User: How does a small helical protein grip a surface crowded with arginines and lysines, with leucines lying among them? My target is small ribosomal subunit protein uS2 from Fervidobacterium nodosum.

Target: MPVVTMKQLLEAGVHFGHRTQRWNPKMKPYIYGARKGIYIIDLQKTVKLIDEAYDFVRDVASKGGTILFVGTKKQAQQVVKNEAERCGGFYVNNRWLGGLLTNFQTIQSRIQRLIELEEMEANGELDKLPKKEQSKLRKTLEKLRKNLGGLKNMRGLPDVIFVVDPRKEKIAVEEANYLGIPIVAMVDTNCDPDPIDYVIPSNDDAIRAIALIASKIADAYLEGREGVPYSSEEAAAQPEEKIEEIEINIPEGIGEEEI

Starting binder, an 87-residue minibinder: GYTEEELIKLAKRIAMQIADTIFDIEFTIADYDQAKLDRDEDPDAEEKMRKAAEELAELLQELIALIIRYIKVLILIIQKIRERRAQ

Modelled complex:
């Protein structure tokens, strides 16, 4: 039973890559073809690779592991936050600070500073300070919330990171590779898939594509955390009928878009 | 005059201000670098880079002032310790 249907992927625009001139040749195995100067991603492979990523994230969660959602591009920011909060994971959606993983001890001290400043705000202690000092601390608090707010309560390094657009998040990918932290990533036709452990070939610019895939990764994490198998319950209900119905309907739609 | 204990409390407060300013500097550099990477896609990228560079200059001036003040407080603490030990 696939985690996502071909129809869902098509409707979200997951298959639309970048212009053919901006491709990374290493993405060739994931490209179906080209239409009007844009590469089309092979969704047959995306369906299978999402299933593999889903199973891995579920397994990490079942062992008590943590997930960090990473997406700082405008289209990803709100989705990454919403899905991390929904599943109990963590996120970075504003800016990736160099050393966030490789120098995590320093980041933990800054998270503690965030907590301290939030307590001072809640207690009214900020209001008692001279205006110049109060204004400065409120600016610091705003920056800490924006960049580290998604990392509050993350007590150690994550056991997996989910990345929207590894080209944009190059530093995060490099840090995770250095530390041996598994990477699940939405990889568009202009990205290098080599540093990614669980490649999900996908459009990384459309909000609907990002939302669909991030939600499935969050679902996997929830399933592993709560111990209730999502796929076994639905697989038992309608495993083969849904797959057959989807295959019959989807090929007709794909043909029209290829033109 | 300030007591030894009062000077130590002041030094701790200044050290915290220095740490906060360093964090702000690091984040401002990240803002600049991100705007530079976004230059081809974000029409506001050049303005964001300019604002980040201006903020960075202000933060660096503030950091230097805090470090100078911190050193002066440390010198005063050393003087208070020497006075106490001479008694």
């Amino acid at each position: 039973m696939p985690v996502v249907t071909m129809k869902q992927l098509l409707e979200a625009g997951v298959h639309f890559g970048h212009r053919t001139q901006r491709w990374n040749p290493k993405m060739k195995p994931y490209i179906y073809g080209a239409r009007k100067g844009i590469y089309i991603i092979d969704l047959q492979k995306t369906v299978k690779l999402i299933d593999e990523a889903y199973d891995f994230v579920r397994d990490v969660a079942s062992k008590g592991g943590t997930i960090l959602f990473v997406g700082t591009k405008k289209q990803a920011q709100q989705v990454v936050k919403n899905e991390a909060e929904r599943c109990g994971g963590f996120y970075v959606n504003n800016r990736w600070l160099g050393g966030l993983l490789t120098n995590f001890q320093t980041i933990q001290s800054r998270i503690q500073r965030l907590i301290e400043l939030e307590e001072m705000e809640a207690n009214g202690e900020l209001d008692k300070l001279p205006k110049k000092e109060q204004s400065k601390l409120r600016k610091t608090l705003e920056k800490l919330r924006k960049n580290l707010g998604g990392l509050k309560n993350m007590r150690g390094l994550p056991d997996v990171i989910f990345v929207v657009d590894p080209r944009k998040e190059k530093i995060a990918v490099e840090e995770a590779n250095y530390l041996g932290i598994p990477i699940v990533a939405m990889v568009d036709t202009n990205c290098d898939p080599d540093p990614i452990d669980y490649v999900i070939p996908s459009n990384d610019d459309a909000i609907r594509a990002i939302a669909l895939i991030a939600s499935k990764i969050a679902d996997a994490y929830l399933e592993g955390r709560e111990g209730v198998p999502y796929s076994s319950e639905e697989a038992a209900a309608q495993p083969e009928e849904k797959i057959e119905e989807i295959e019959i309907n989807i090929p007709e739609g794909i043909g029209e878009e290829e033109i | 005059g300030y007591t030894e204990e009062e000077l130590i409390k002041l030094a701790k407060r200044i050290a915290m201000q220095i740490a906060d300013t360093i964090f702000d500097i690091e984040f401002t550099i990240a803002d600049y670098d991100q705007a530079k990477l976004d230059r081809d896609e974000d029409p506001d990228a050049e303005e964001k880079m300019r604002k980040a560079a201006e903020e960075l200059a202000e933060l660096l001036q503030e950091l230097i002032a805090l470090i100078i003040r911190y050193i002066k407080v440390l010198i005063l603490i050393i003087q208070k310790i020497r006075e106490r030990r001479a008694q």

Advisor: Those long side chains offer positive tips for pairing and greasy stems for packing, and the binder meets them mainly with its first helix. Every structure and outcome here is computed, not measured. Each design is compared with the reference, the best binder so far.

User: Is the binder with phenylalanine 27 to leucine a weaker or stronger partner for the target?

Advisor: Much stronger, the prediction says, and it becomes the reference. Leu27, in the first helix, keeps the ring's contacts with target Arg95, Leu97 and Asn147 and adds Lys143. The pose shifts: binder Asp20 and Asp24 form salt bridges with target Arg110 and Lys143, replacing those from Glu26 and Glu55. The smaller side chain may let the helix settle better.

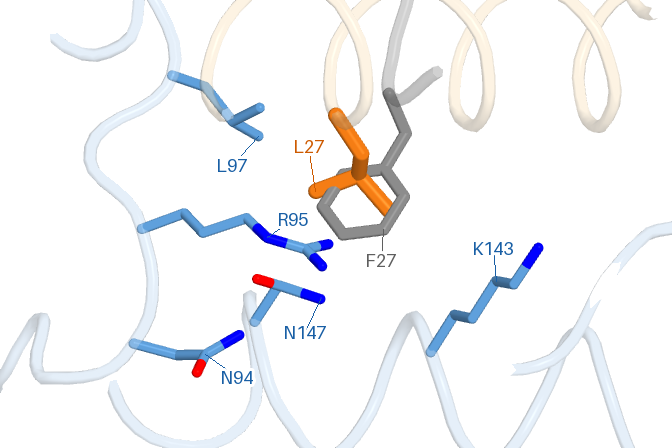
Phenylalanine 27 to leucine near target Arg95, Leu97, Lys143 and Asn147, with the old side chain gray, the new orange and target residues blue. Each close-up shows one of several predicted models, with close polar atoms joined by dashes; the text goes by what most predictions agree on, which may be fewer bonds.

User: Tell me whether glutamine 17 to lysine with glutamate 26 to alanine gains or loses affinity.

Advisor: Neither; predicted affinity is about the same. Position 17 has no lasting contact either way. Glu26 only grazes target Leu97 and Thr106, and alanine still brushes Leu97, so little seems at stake.

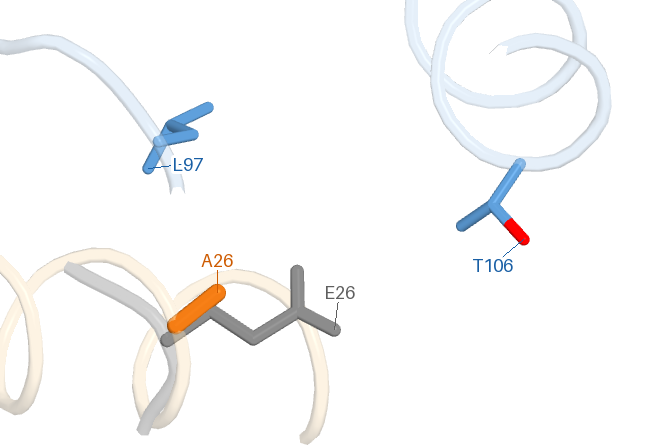
Glutamate 26 to alanine beside target Leu97 and Thr106.

User: Evaluate the effect of phenylalanine 23 to glycine with glutamate 55 to tyrosine.

Advisor: Predicted affinity falls sharply, and no reliable pose emerges. In the reference, Phe23 nestles against target Leu97, Leu144, Leu148, Arg110 and Lys143, while Glu55, on the second helix, has no steady partner. Glycine probably empties that hydrophobic patch and loosens the helix, though the swaps come together.

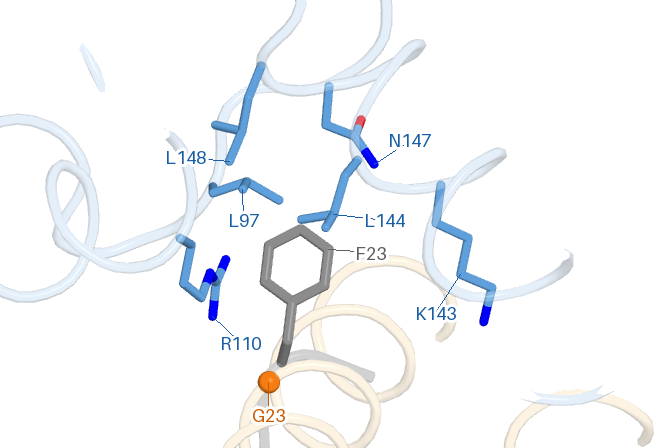
Phenylalanine 23 to glycine among target Leu97, Arg110, Lys143, Leu144 and Leu148.

User: Does glutamine 17 to histidine with aspartate 20 to serine make a weaker or stronger partner?

Advisor: Far weaker, as modelled, with no trustworthy pose. Asp20 pairs with target Arg110 and Arg113 and rests on Thr140, whereas Gln17 holds nothing steadily. Losing the negative charge is the likelier cause.

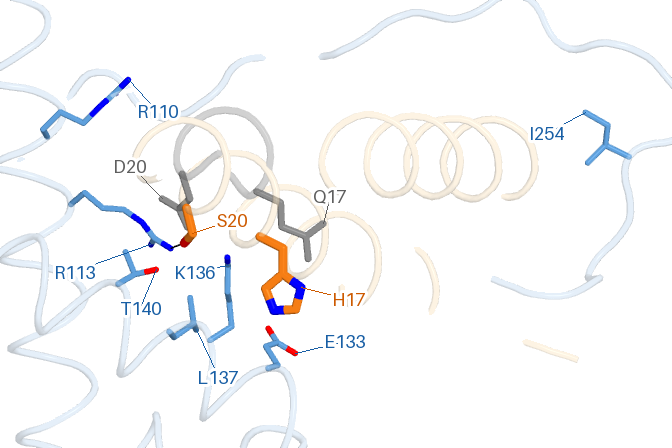
Aspartate 20 to serine and glutamine 17 to histidine near target Arg110, Arg113, Glu133 and Thr140.

User: Is affinity gained or lost with glutamate 55 to tyrosine and leucine 59 to aspartate?

Advisor: Neither, by the prediction. These second-helix positions make no stable target contact before or after. Tyr55 is tolerated here, which points to Gly23 as the trouble in the earlier pair.

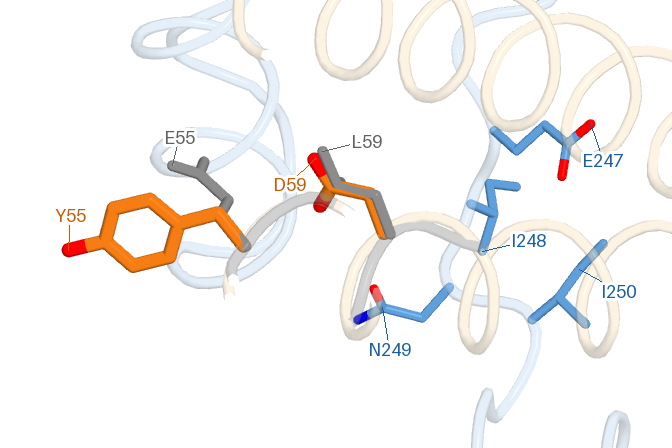
Glutamate 55 to tyrosine and leucine 59 to aspartate, with target Glu247, Ile248, Asn249 and Ile250.

User: Evaluate aspartate 31 to tryptophan with arginine 69 to tyrosine.

Advisor: Computed affinity decreases. Tryptophan still lies against target Arg95 but cannot replace the aspartate's salt bridge, and a new backbone hydrogen bond between binder Leu27 and that arginine apparently fails to compensate. Position 69 stays out of contact.

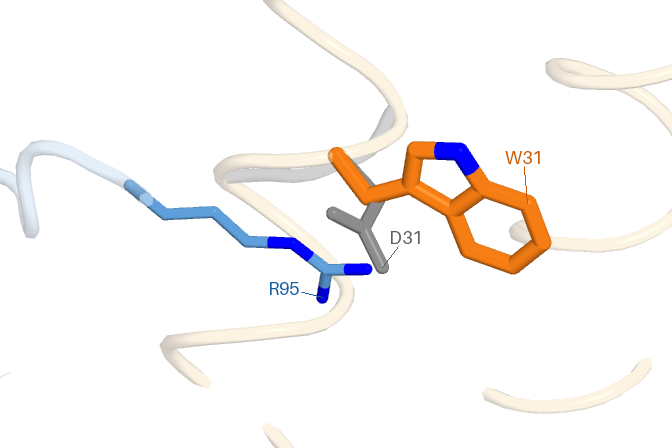
Aspartate 31 to tryptophan beside target Arg95.

User: Is the alanine 86 to glutamine variant weaker or stronger?

Advisor: Apparently neither, in the prediction. This position, at the far end of the second helix, engages the target with neither side chain.

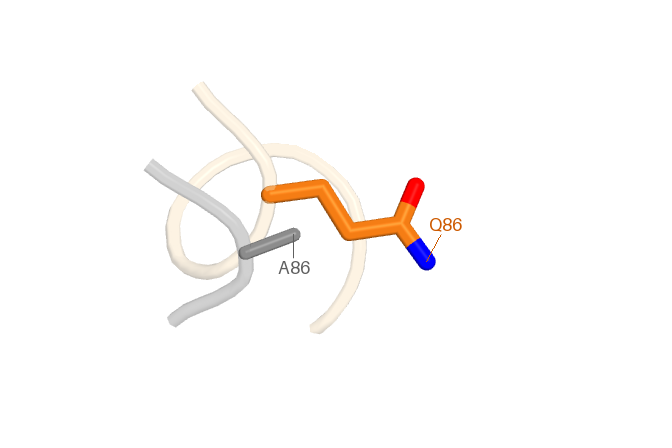
Alanine 86 to glutamine, with the old binder laid onto the new pose and no target residue close enough to draw.

User: Tell me whether glutamine 17 to tyrosine with lysine 72 to arginine gains or loses affinity.

Advisor: Neither; modelled affinity holds roughly level. Unlike glutamine, Tyr17 hydrogen-bonds to target Glu133 and leans on it and Leu137, while position 72 remains uninvolved. New contacts need not bring a gain.

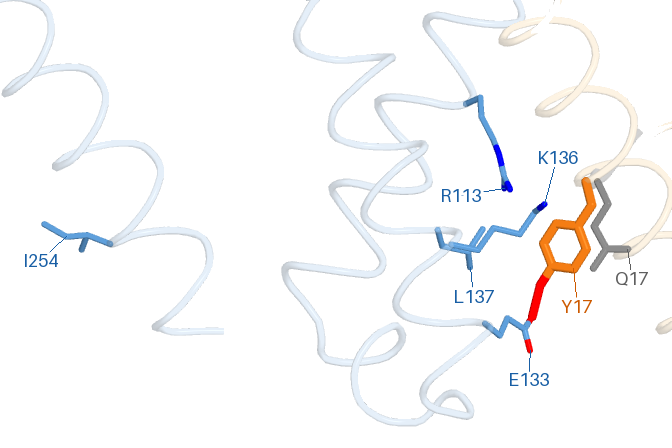
Glutamine 17 to tyrosine near target Glu133 and Leu137.

User: What is the effect of leucine 27 to arginine with glutamine 34 to leucine?

Advisor: Predicted affinity drops steeply, and the binder cannot be placed with confidence. Arginine would put a positive charge where Leu27 sits between target Arg95 and Lys143, so repulsion is plausible. Replacing Gln34, which touches target Lys168, may also contribute.

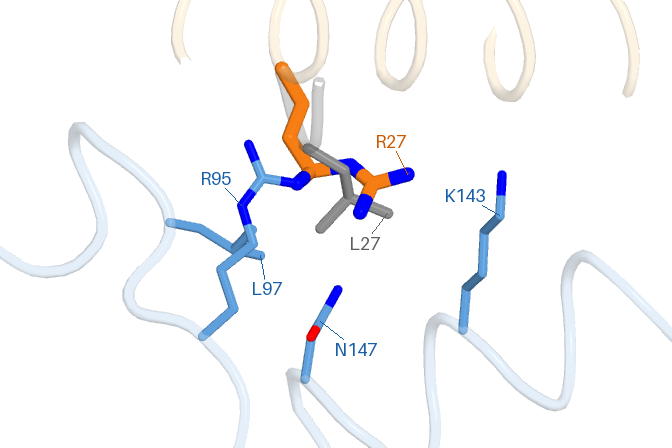
Leucine 27 to arginine near target Arg95, Leu97, Lys143 and Asn147.

User: Does phenylalanine 23 to alanine with leucine 27 to proline give a weaker or stronger partner?

Advisor: Weaker, the modelling suggests. Ala23 merely skims target Arg110, and Pro27 trades leucine's packing for a backbone hydrogen bond to Arg95. The pose moves, bringing binder Arg13 and Gln17 onto target Glu133 but breaking Asp38's salt bridge with target Lys168. Lost hydrophobic packing probably matters, and proline can also distort a helix.

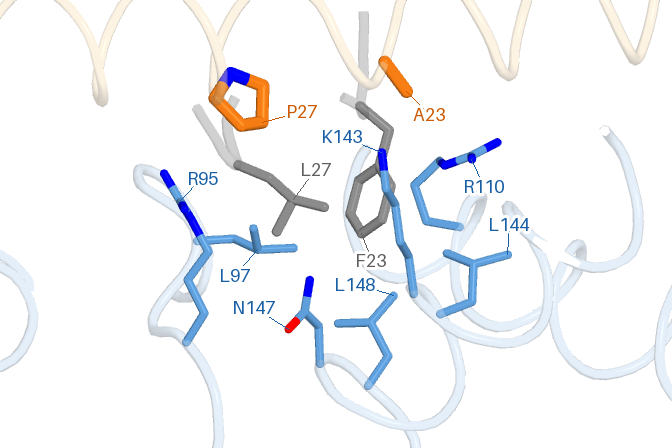
Phenylalanine 23 to alanine and leucine 27 to proline near target Arg95, Leu97, Arg110 and Leu144.

User: Does leucine 27 to tyrosine with glutamate 55 to serine gain or lose affinity?

Advisor: It is predicted to lose affinity. Tyr27 touches target Arg95, Leu97 and Asn147 but misses Lys143, like the starting phenylalanine. Position 55 has no steady partner either way, so the ring seems the poorer fit.

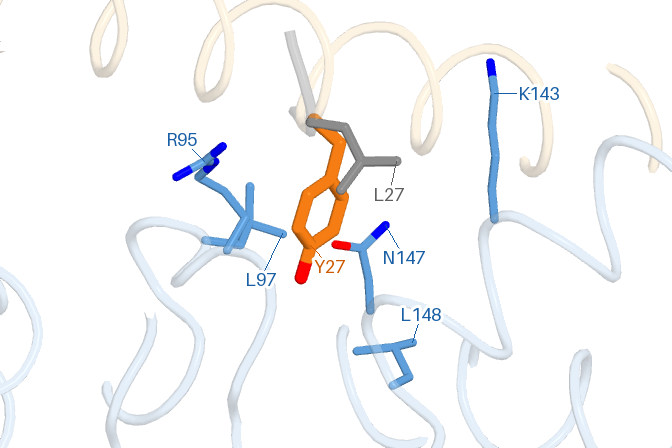
Leucine 27 to tyrosine near target Arg95, Leu97, Lys143 and Asn147.

User: Evaluate glutamine 34 to tyrosine with leucine 37 to phenylalanine.

Advisor: Predicted affinity increases, making this the reference. Gln34 touches only target Lys168; Tyr34 also packs against Thr72 and Arg95 and hydrogen-bonds to Glu169 and the Trp96 backbone. Position 37 moves from target Lys170 to Arg167 and Lys168, and binder Ala30 now meets Arg95. Aromatic faces generally suit arginine and lysine, but neither swap can be credited alone.

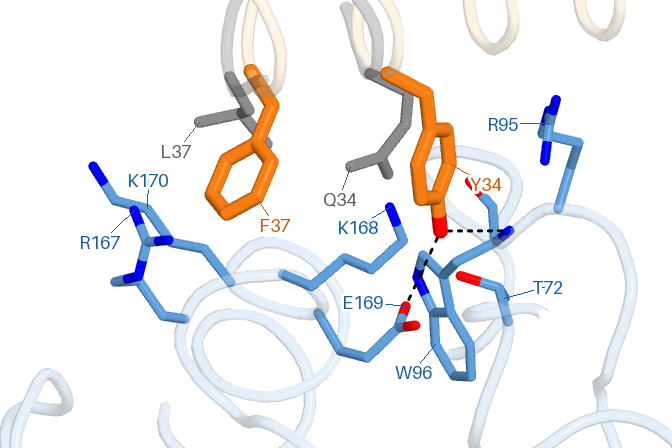
Glutamine 34 to tyrosine and leucine 37 to phenylalanine near target Thr72, Arg95, Trp96, Arg167, Lys168 and Glu169.

User: Is the variant with leucine 27 to phenylalanine and aspartate 31 to asparagine weaker or stronger?

Advisor: Weaker, as computed. Phe27 loses target Leu97, and Asn31 offers Arg95 a hydrogen bond in place of a salt bridge. Binder Ala30 also leaves Arg95, although Glu55 regains target Lys143. Either swap could be responsible.

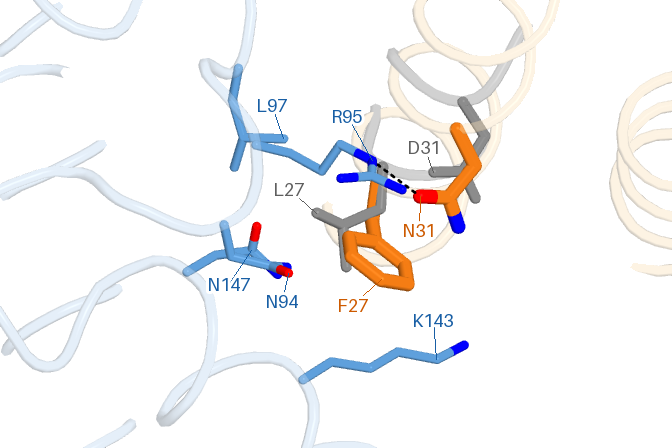
Leucine 27 to phenylalanine and aspartate 31 to asparagine near target Arg95, Leu97 and Lys143.

User: Tell me whether aspartate 20 to tyrosine gains or loses affinity.

Advisor: It loses a great deal of predicted affinity, leaving no dependable pose. This lone swap shows that position 20 matters: a bulky neutral ring cannot reproduce the salt bridges to target Arg110 and Arg113.

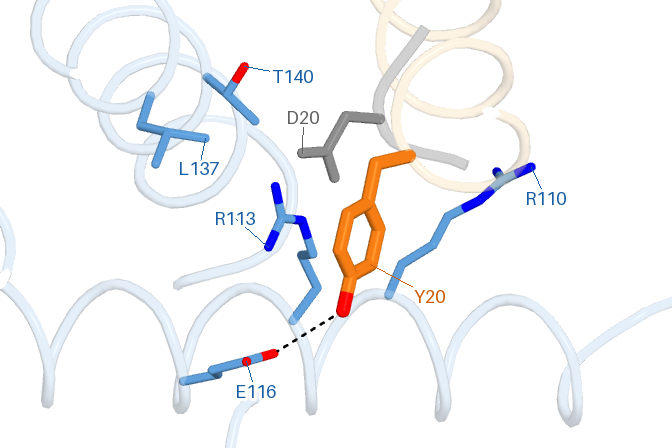
Aspartate 20 to tyrosine near target Arg110, Arg113 and Thr140.

User: Evaluate glutamine 17 to glutamate with aspartate 24 to serine.

Advisor: Modelled affinity increases, and this design becomes the reference. Glu17 just reaches target Lys136, where glutamine had no steady contact, and Ser24 hydrogen-bonds to target Lys143 instead of forming a salt bridge. These contacts do not explain the gain or say which swap supplies it.

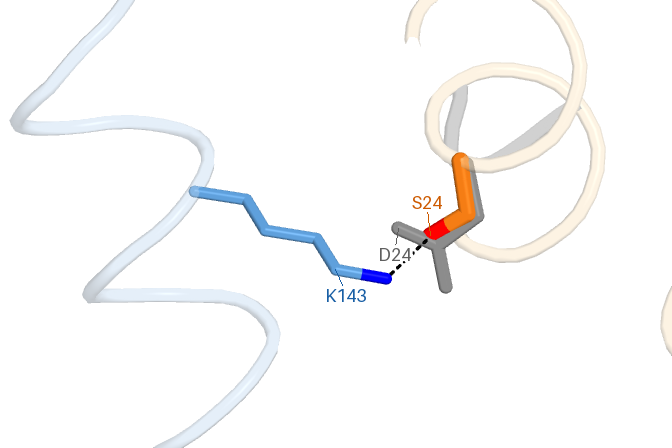
Aspartate 24 to serine beside target Lys143.

User: Does glutamate 17 to alanine with aspartate 20 to asparagine make a weaker or stronger partner?

Advisor: Much weaker, by the prediction, with no credible pose. Glu17 has only a glancing contact with target Lys136 to lose. Asparagine is about aspartate's size but neutral, suggesting that target Arg110 and Arg113 need the charge itself.

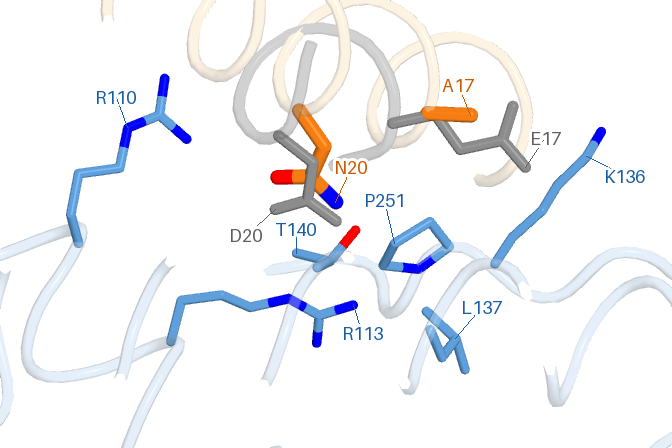
Aspartate 20 to asparagine and glutamate 17 to alanine near target Arg110, Arg113 and Lys136.

User: Is affinity gained or lost with aspartate 31 to glutamine?

Advisor: Lost, according to the prediction. Gln31 rests on target Arg95 without a salt bridge, and binder Tyr34 gains a hydrogen bond to target Thr72. As with tryptophan and asparagine, the missing charge is the likely cost.

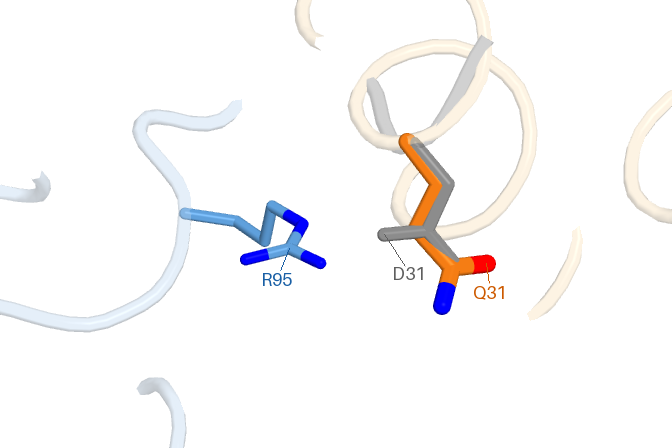
Aspartate 31 to glutamine beside target Arg95.

User: Which design is best overall, and what does this target want?

Advisor: The best carries Glu17, Ser24, Leu27, Tyr34 and Phe37. It is predicted to bind far better than the start, with a confidently modelled interface.

Final binder: GYTEEELIKLAKRIAMEIADTIFSIELTIADYDYAKFDRDEDPDAEEKMRKAAEELAELLQELIALIIRYIKVLILIIQKIRERRAQ

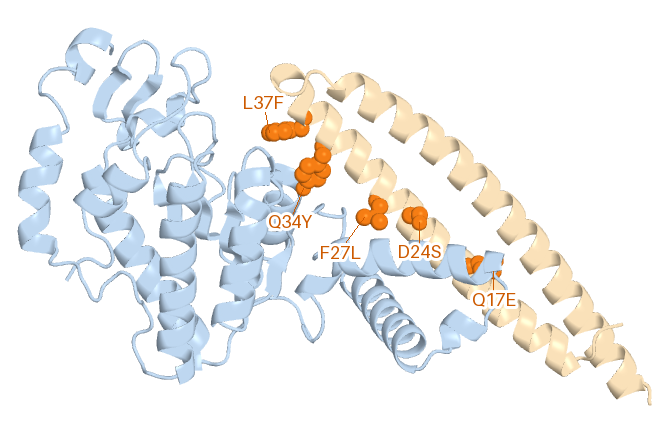
The final complex, with the target pale blue, the binder pale orange and side chains that differ from the start as orange spheres.

The predictions favor a first helix that combines well-placed acids with hydrophobic packing. They favor aspartate at 20 for target Arg110 and Arg113, and at 31 for Arg95. Between these, Phe23 covers the target's leucine patch and Leu27 fits against Leu97, Lys143 and Asn147. Tyr34 and Phe37 are favored as a pair against the target's loops, as is Glu17 with Ser24. Binder Met16 adds packing on target Arg113, while Asp38 and Glu62 pair with target Lys168 and Lys136, though none is tested by a swap.

The predictions argue against neutral residues at 20 or 31, tiny ones at 23, and aromatic rings, arginine or proline at 27, though several of those appear only in paired swaps. The second-helix swaps away from the interface offer no predicted gain.